The target was a sulfurtransferase TusA family protein from Sphingobium, possibly a single domain of it, with the sequence: MTPRKSAEASPLTVDTRGMRCPWPVLRAARAMRESDHVVLLADDPIALKDVPDMARARGWQCNLAQDEVTATFTLKK

The starting binder was an antibody Fv with the sequences: VH: EVQLQQSGTVLARPGASVKMSCKASGYDFEEYALHWVKQRPGQGLEWIGTIVPELGMISYNQKFKGKAKLTAVTSASTAYMEVSSLTNEDSAVYYCTRETEDESGYFTYWGQGTSVTVSS VL: DVLMTQTPLSLPVSLGDQASISCRSSQSSSLGKSNRYVEWYLQKPGQSPKLLIYKKKIFKSGVPDRFSGSGSGTDFTLKISRVEAEDLGVYYCFQNNAGYTFGGGTKLEIK

Modelled complex:
């Protein structure tokens, strides 16, 4: 029974829709230098491979939710 | 100012490998990707692949998987490309290039090119 | 996978002429994923290519106002209203909406 995140740990949202490789992962990596909890929006199909691969290499948790067009990645340290 | 300085002309034998370099200056090497582009004499441009030095992530044009190998040494602000099993089809000028700061211009800053000639 | 077809392959002109270069994509953009834009590059003899025009984010430094780009969907055009000697060379279009593909080039040259 862990309380919800502290008020200071709100996720940092990064919207990269319209951008293509390499920008979704570069923007996500930049955001993760400043936050433990990032939500990344992407519509580049290659992000479906690149973002989880980056997270795995860094030891970050990565949860994917997607609709027909947009992938939403939740990244946590 | 952003500069990409490439290694010099290479004369090589068929079947050999060549490793060329691209030394970056004027920006934080880890903040951007580097792209490699091939141009055969009298022909157009072909994207080879992209490396993201901070992440160690590499994307290749399928045509060049197994032919080209991209690496980088961040402490030296230098990217490398090795082209293996050389044939005449590999004779070309090879460019390294970087995108613009606002994510929209893919090939904004260009090296001067490395000319590779493969002769039998 | 996406072919970018440029026409004409060679465009002989006199200085001061208008010039028009076309670039056609073999596929429409993917469903709702991104804007369909092309980038245009000029390669002068013995030089590296140089980025000229990016539709909504046109580089302002050094590109003369006689250059304009237009088009959408699969058809794109680069126009030069009054050709100058410094404009001569090979023009390439480039797309990154479905793979990374250059057009085959259009050589702008003196008659």
């Amino acid at each position: 029974m862990t309380p919800r995140k502290s008020a200071e740990a709100s996720p940092l949202t990064v919207d990269t829709r319209g951008m293509r490789c390499p920008w979704p992962v570069l923007r996500a990596a930049r955001a993760m230098r400043e936050s433990d909890h990032v939500v990344l929006l992407a519509d580049d199909p290659i992000a479906l491979k690149d973002v989880p691969d980056m997270a795995r290499a860094r030891g970050w948790q990565c949860n994917l939710a997607q609709d027909e067009v947009t992938a939403t990645f939740t990244l946590k340290k | 100012e952003v500069q990409l300085q490439q290694s010099g002309t290479v004369l090589a034998r068929p079947g050999a490998s060549v490793k060329m370099s691209c030394k970056a200056s004027g920006y934080d090497f880890e903040e951007y990707a580097l792209h490699w582009v091939k141009q055969r004499p009298g022909q157009g441009l072909e994207w080879i692949g992209t490396i993201v030095p901070e992440l160690g992530m590499i994307s290749y044009n399928q045509k060049f998987k197994g032919k080209a190998k991209l690496t980088a040494v961040t402490s030296a602000s230098t990217a490398y490309m090795e082209v293996s099993s050389l044939t005449n089809e590999d004779s070309a000028v090879y460019y390294c290039t970087r995108e613009t700061e606002d994510e929209s211009g893919y090939f904004t800053y260009w090296g001067q090119g490395t000319s590779v000639t493969v002769s039998s | 996978d996406v072919l970018m077809t440029q026409t004409p392959l060679s465009l002989p002109v006199s200085l001061g002429d208008q010039a028009s270069i076309s670039c056609r994509s073999s596929q429409s953009s993917s469903l709702g994923k991104s804007n369909r834009y092309v980038e245009w590059y000029l390669q002068k003899p013995g030089q590296s290519p140089k980025l000229l025009i990016y539709k909504k984010k046109i580089f302002k430094s050094g590109v003369p106002d006689r250059f304009s780009g237009s088009g959408s969907g699969t058809d794109f055009t680069l126009k030069i209203s009054r050709v100058e000697a410094e404009d001569l060379g090979v023009y390439y279009c480039f797309q990154n909406n479905a793979g990374y593909t250059f057009g085959g080039g259009t050589k702008l040259e003196i008659k």

Binder residues carry the prefix H: (heavy chain) or L: (light chain), and unprefixed residues belong to the target. Numbering runs sequentially along each chain rather than following an antibody scheme. Nothing was assayed, and all structures and effects on binding were computed.

The site comprised a loop from Gly18 to Pro22 and the helical residues Trp23, Val25, Leu26, Ala29, Asp50 and Met54, along with Arg27, Arg30, Arg33 and Arg58. In the starting model, CDR-H2 covered the nonpolar helical surface, CDR-H3 met Trp23 and the loop, and heavy-chain glutamates paired with arginines. Each design was built on, and compared with, the best so far, termed the working design, which was initially the starting Fv.

## Design 1

Binding was modelled for H:glutamate 54 to leucine with H:glutamate 99 to tyrosine, which together hurt it. H:Glu54 had formed salt bridges with Arg33 and Arg58 and a backbone hydrogen bond to Arg58, while H:Glu99 had rested against Trp23. The variant could not be placed reliably, so its contacts were unknown. Removing two carboxylates facing an arginine-rich surface was a plausible cause, and the swaps were dropped.

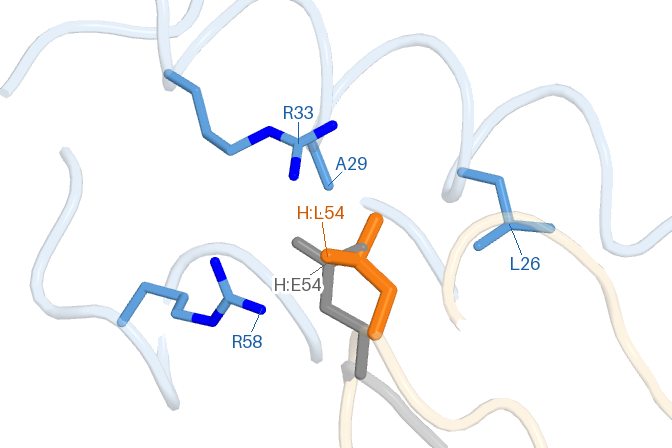
H:Glutamate 54 to leucine near Leu26, Ala29, Arg33 and Arg58, with the old side chain gray, the new one orange and target residues blue, as in all close-ups. In every panel, a dashed line is a polar contact in that particular model; the discussion ignores those that don't recur across predictions.

## Design 2

The variant carrying H:tyrosine 32 to isoleucine, H:tyrosine 106 to glutamate and L:lysine 33 to histidine was predicted to engage the target far less strongly than the working design. H:Tyr106 had hydrogen-bonded to the backbone of Arg20 and Cys21, L:Lys33 had leaned on Pro45, and H:Tyr32 had grazed Leu26. No dependable binding mode emerged. Glutamate is shorter than tyrosine and cannot normally donate a hydrogen bond, so it may have failed to hold the loop, although the other swaps could have contributed.

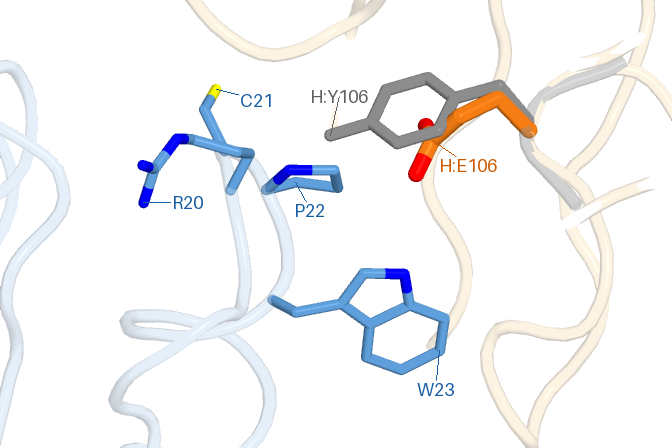
H:Tyrosine 106 to glutamate, overlaid on the earlier pose, with Arg20, Cys21, Pro22 and Trp23.

## Design 3

According to the model, H:glutamate 31 to arginine with L:serine 34 to glycine left the interface about as strong as before. H:Glu31 had made salt bridges to Arg30 and Arg33 and a backbone hydrogen bond to Arg30. The arginine instead lay against Arg33, bringing like charges together, and the glycine gave up a marginal contact with Arg20. The contacts did not explain this tolerance, which suggested that the salt bridges at H:31 were dispensable in this pose. The working design was unchanged.

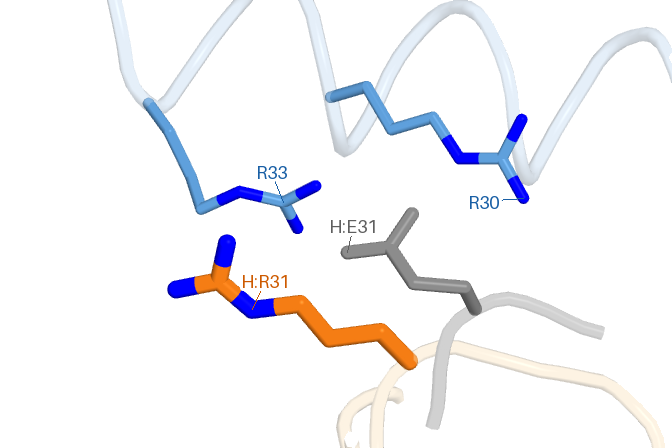
H:Glutamate 31 to arginine beside Arg30 and Arg33.

## Design 4

H:Leucine 55 to glutamate, L:glycine 32 to tyrosine and L:lysine 33 to isoleucine were evaluated together and lowered predicted binding. H:Leu55 had covered Val25, Ala29 and Met54. In a shifted pose, the glutamate left Val25 and paired with Arg33 and Arg58, while H:Glu54 lost its bridges to those same arginines. The new charge thus appeared to displace its neighbor without adding anything. L:Tyr32 settled against Asp43, Asp44 and Pro45, and L:Ile33 lost touch with the target. None of the swaps was kept.

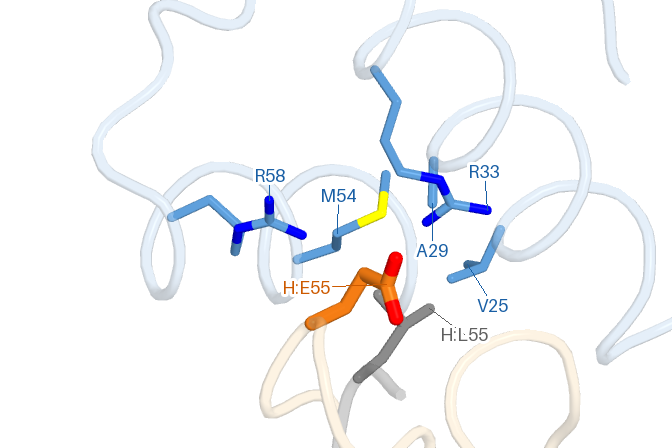
H:Leucine 55 to glutamate among Val25, Ala29, Arg33, Met54 and Arg58.

## Design 5

With H:leucine 55 to isoleucine, L:leucine 31 to isoleucine and L:tyrosine 100 to leucine, the binder was expected to hold the target less strongly than the working design. H:Ile55 retained Val25 and Met54 but exchanged Ala29 for Arg58, and L:Ile31 only brushed Asp43 and Pro45. L:Leu100, lacking a hydroxyl, could not reproduce the tyrosine's hydrogen bond to the Cys21 backbone. H:Glu31 also lost its bridge to Arg33. The missing loop bond or the altered branching at H:55 may have been responsible.

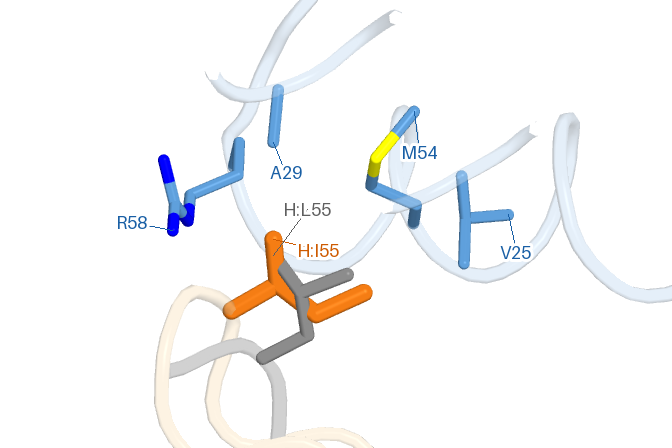
H:Leucine 55 to isoleucine with Val25, Ala29, Met54 and Arg58.

## Design 6

The model indicated that H:leucine 55 to arginine with H:glutamate 99 to aspartate greatly weakened the interface. It gave no trustworthy arrangement to set against the earlier packing of H:Leu55 on the helical surface and H:Glu99 on Trp23. Arginine would presumably have put a positive charge on a nonpolar patch close to Arg58, and aspartate would have shortened the reach toward Trp23.

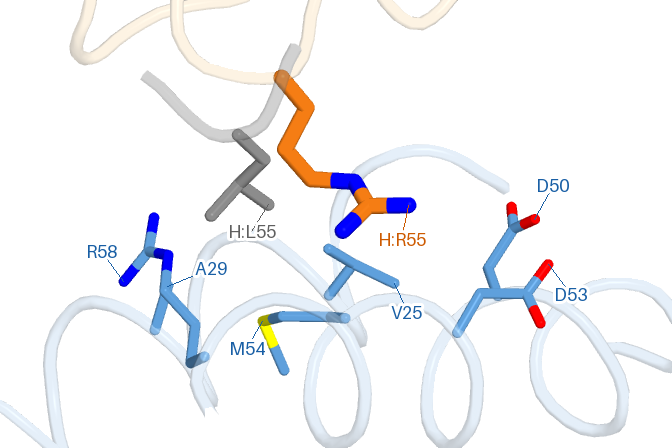
H:Leucine 55 to arginine near Val25, Ala29, Asp50, Asp53, Met54 and Arg58.

## Design 7

Binding was computed for H:glutamate 31 to aspartate, H:valine 52 to tryptophan and H:glutamate 99 to leucine, which jointly hurt it severely. The original residues had contacted Arg30 and Arg33, Leu26, and Trp23, respectively, and the variant's position on the target was uncertain. An indole may have been too large for the space valine occupied against Leu26, and leucine removed the charge at H:99. The aspartate could not be judged separately.

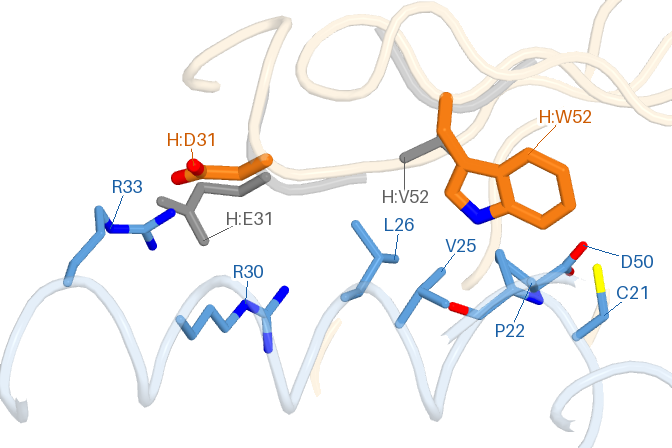
H:Glutamate 31 to aspartate and H:valine 52 to tryptophan, overlaid on the earlier pose, with Cys21, Pro22, Val25, Leu26, Arg30, Arg33 and Asp50.

## Design 8

The variant with H:leucine 55 to aspartate, L:lysine 33 to methionine and L:serine 34 to glutamine bound much less strongly than the working design in the prediction. No credible complex was obtained. L:Lys33 and L:Ser34 had made only peripheral contacts, with Pro45 and Arg20. The likelier liability was a short, charged aspartate where leucine had covered Val25, Ala29 and Met54. The starting Fv remained the working design.

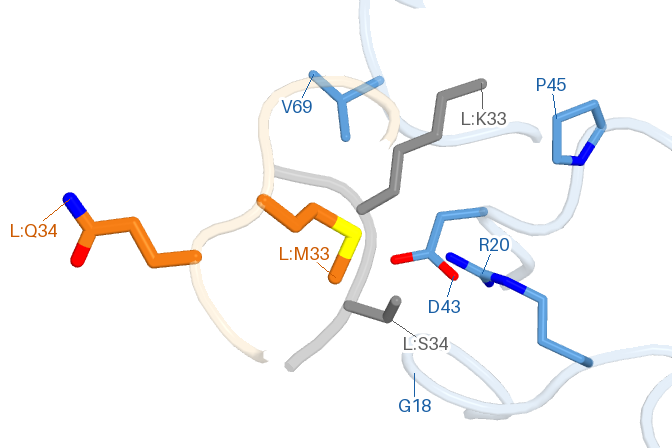
L:Lysine 33 to methionine and L:serine 34 to glutamine, overlaid on the earlier pose, with Gly18, Arg20, Asp43, Pro45 and Val69.

## Design 9

In the model, H:glutamate 31 to aspartate, H:methionine 57 to arginine and L:asparagine 96 to glycine strengthened the interface. H:Asp31 preserved the bridges to Arg30 and Arg33. H:Met57 had lain against Asp50 and Met54, whereas the arginine formed a salt bridge with Asp50, complementing an acidic spot in a largely basic site.

L:Gly96 relinquished the asparagine's contact with Arg20, and as the pose shifted, H:Glu99 paired with that arginine. H:Glu54 gained packing on Leu26 and Ala29, while H:Ala33 loosened from Pro22 and H:Glu103 lost Trp23 and Arg27. The new charge pairs may explain the gain, but no swap was isolated. All three entered the working design.

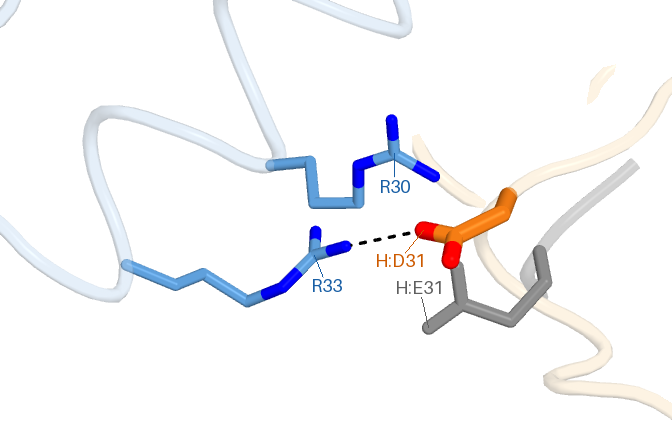
H:Glutamate 31 to aspartate beside Arg30 and Arg33.

## Design 10

H:Glutamate 99 to isoleucine, H:threonine 100 to methionine and H:tyrosine 106 to tryptophan were assessed together and sharply reduced predicted binding. H:Glu99 by now bridged to Arg20 and both hydrogen-bonded to and packed against Trp23. Isoleucine kept only the packing. H:Trp106 lost the tyrosine's contact with Arg20, and H:Met100 merely skimmed Trp23. Added hydrophobic bulk apparently could not substitute for the polar hold on these residues, and the swaps were discarded.

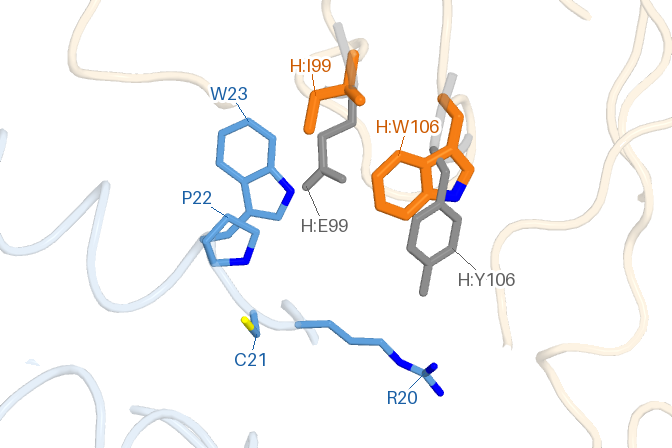
H:Glutamate 99 to isoleucine and H:tyrosine 106 to tryptophan with Arg20, Cys21, Pro22 and Trp23.

## Design 11

The variant bearing H:valine 52 to isoleucine and L:asparagine 97 to leucine was computed to engage the target less strongly than the working design. Isoleucine kept the valine's contact with Leu26 and added Pro22, while L:97 stayed off the target. The pose moved, and H:Glu101 lost its Trp23 packing and Arg27 salt bridge, making a backbone hydrogen bond to Arg27 instead. H:Glu103 picked up Met19 and Trp23. Even one extra carbon at H:52 may have unsettled the fit, although an indirect effect of L:Leu97 was not excluded.

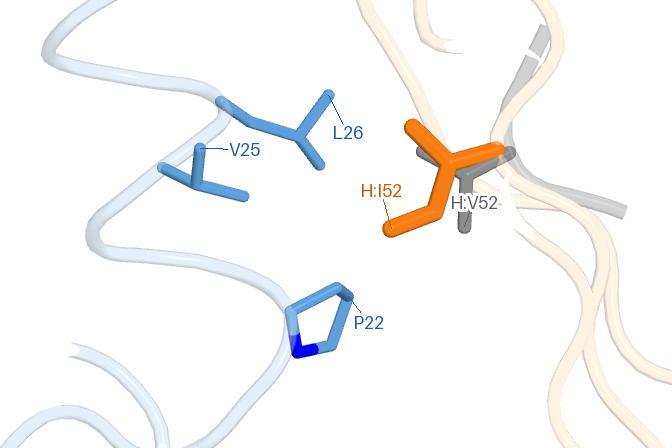
H:Valine 52 to isoleucine against Pro22, Val25 and Leu26.

## Design 12

Modelling indicated that H:glutamate 30 to threonine, H:glycine 105 to tyrosine and L:leucine 31 to aspartate weakened the interface. H:30 remained marginal and L:31 made no lasting contact. Where glycine had scarcely reached Arg20, H:Tyr105 bonded to its backbone and packed against both Arg20 and Trp23. In the altered pose, H:Glu103 regained Trp23 and Arg27, but H:Glu99 lost its salt bridge and hydrogen bond, and H:Glu101 left Trp23. The ring seemed to compete with more valuable interactions, and the working design stood.

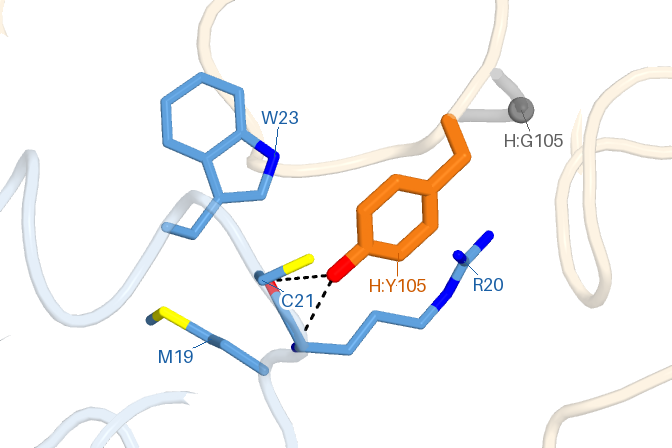
H:Glycine 105 to tyrosine with Met19, Arg20, Cys21 and Trp23.

## Design 13

Binding was predicted for H:alanine 33 to threonine with H:glutamate 101 to aspartate, which helped it. Alanine had only grazed Pro22 and Leu26, whereas threonine packed against Pro22. H:Asp101 retained the glutamate's Trp23 contact and Arg27 salt bridge and also packed against Arg27. These small changes in size probably tightened the fit while sparing the existing charge pairs, though their shares could not be separated. Both were carried into the working design.

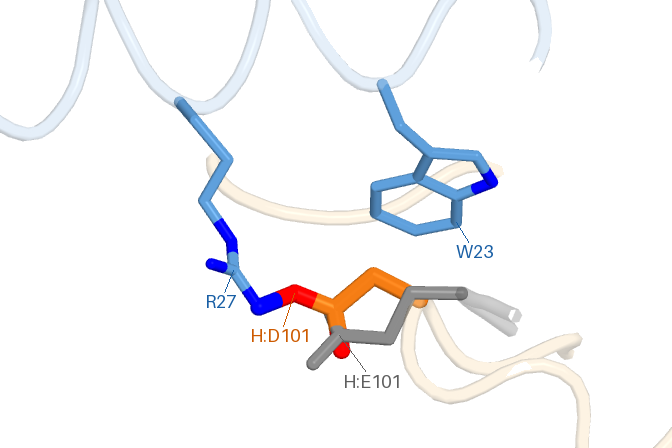
H:Glutamate 101 to aspartate with Trp23 and Arg27.

## Design 14

The variant with H:tyrosine 32 to tryptophan and H:leucine 55 to tyrosine was expected to bind far more weakly than the working design. H:Tyr32 had come to rest on Trp23, and H:Leu55 on Val25 and Leu26. The variant's docking was too uncertain to interpret. Both swaps enlarged side chains already in contact with the target, making crowding a reasonable explanation.

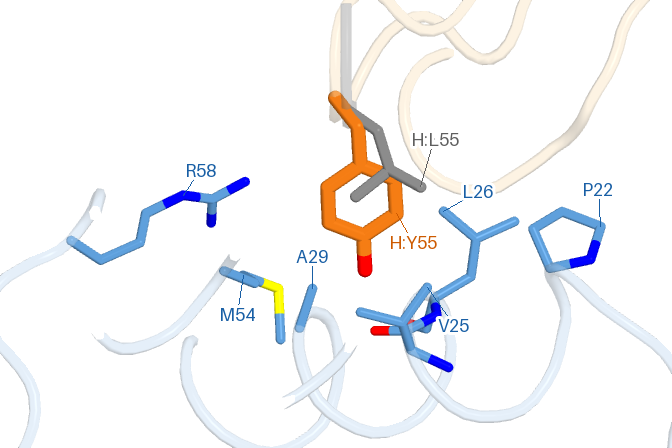
H:Leucine 55 to tyrosine, overlaid on the earlier pose, with Pro22, Val25, Leu26, Ala29, Met54 and Arg58.

## Design 15

By the model's estimate, H:tyrosine 32 to arginine, H:leucine 55 to valine and H:arginine 57 to alanine weakened the interface markedly. No reliable pose was found. Alanine could not maintain the Asp50 salt bridge, valine probably reached Val25 and Leu26 less well, and arginine replaced the ring on Trp23 with a positive charge facing a basic surface. The swaps were not retained.

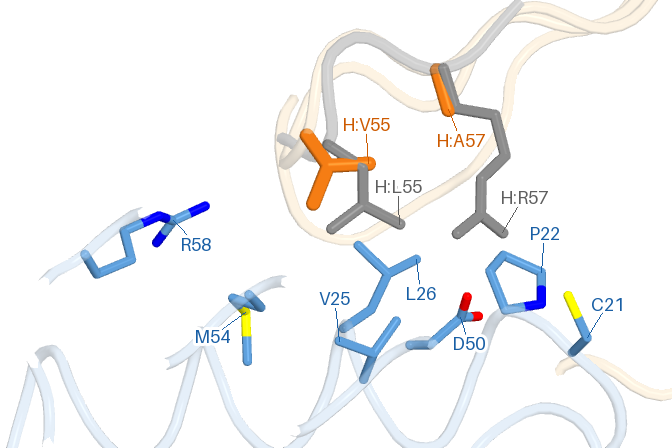
H:Leucine 55 to valine and H:arginine 57 to alanine, overlaid on the earlier pose, with Cys21, Pro22, Val25, Leu26, Asp50, Met54 and Arg58.

## Final design and preferences of the site

Design 13 was the best overall, with the sequences: VH: EVQLQQSGTVLARPGASVKMSCKASGYDFEDYTLHWVKQRPGQGLEWIGTIVPELGRISYNQKFKGKAKLTAVTSASTAYMEVSSLTNEDSAVYYCTRETDDESGYFTYWGQGTSVTVSS VL: DVLMTQTPLSLPVSLGDQASISCRSSQSSSLGKSNRYVEWYLQKPGQSPKLLIYKKKIFKSGVPDRFSGSGSGTDFTLKISRVEAEDLGVYYCFQGNAGYTFGGGTKLEIK

It differed from the start by H:Asp31, H:Thr33, H:Arg57, H:Asp101 and L:Gly96. Its predicted binding was far better than that of the starting Fv, although confidence in the modelled interface was only moderate.

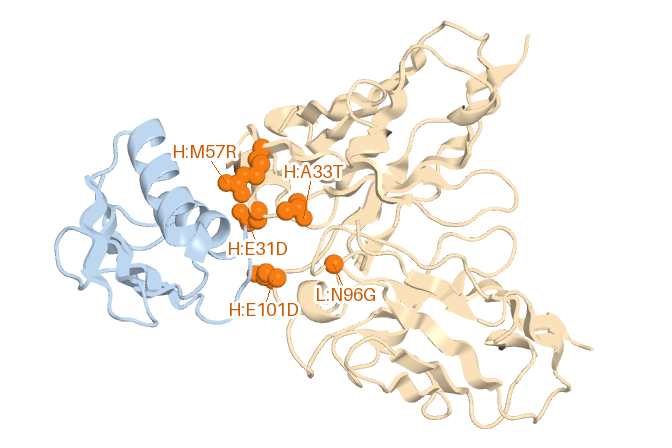
The final complex, with the target pale blue, the binder pale orange and side chains differing from the start as orange spheres.

The predictions favored a heavy-chain interface with carboxylates facing the target's arginines: H:Glu99 at Arg20, H:Asp101 at Arg27, H:Glu54 at Arg33 and Arg58, and H:Glu30 and H:Asp31 at Arg33. H:31 appeared tolerant, at least in the starting pose, whereas every design replacing H:Glu99 fared worse, even with aspartate. Opposite Asp50, a positive side chain, H:Arg57, was favored.

The nonpolar surface of Pro22, Val25 and Leu26 suited modest side chains, namely H:Thr33, H:Val52 and H:Leu55. Tyrosines at H:32 and H:106 covered Trp23 and Arg20, respectively, with H:Tyr106 also hydrogen-bonding to Arg20.

Because swaps were always combined, the preferences at single positions remained inferences. Taken together, the predictions argued against replacing H:Leu55 with a charged, aromatic or beta-branched residue, enlarging H:52, exchanging either tyrosine, or adding bulk at H:105. New contacts did not pay off when they came at the expense of the salt bridges made by H:Glu54, H:Glu99 or the acid at H:101.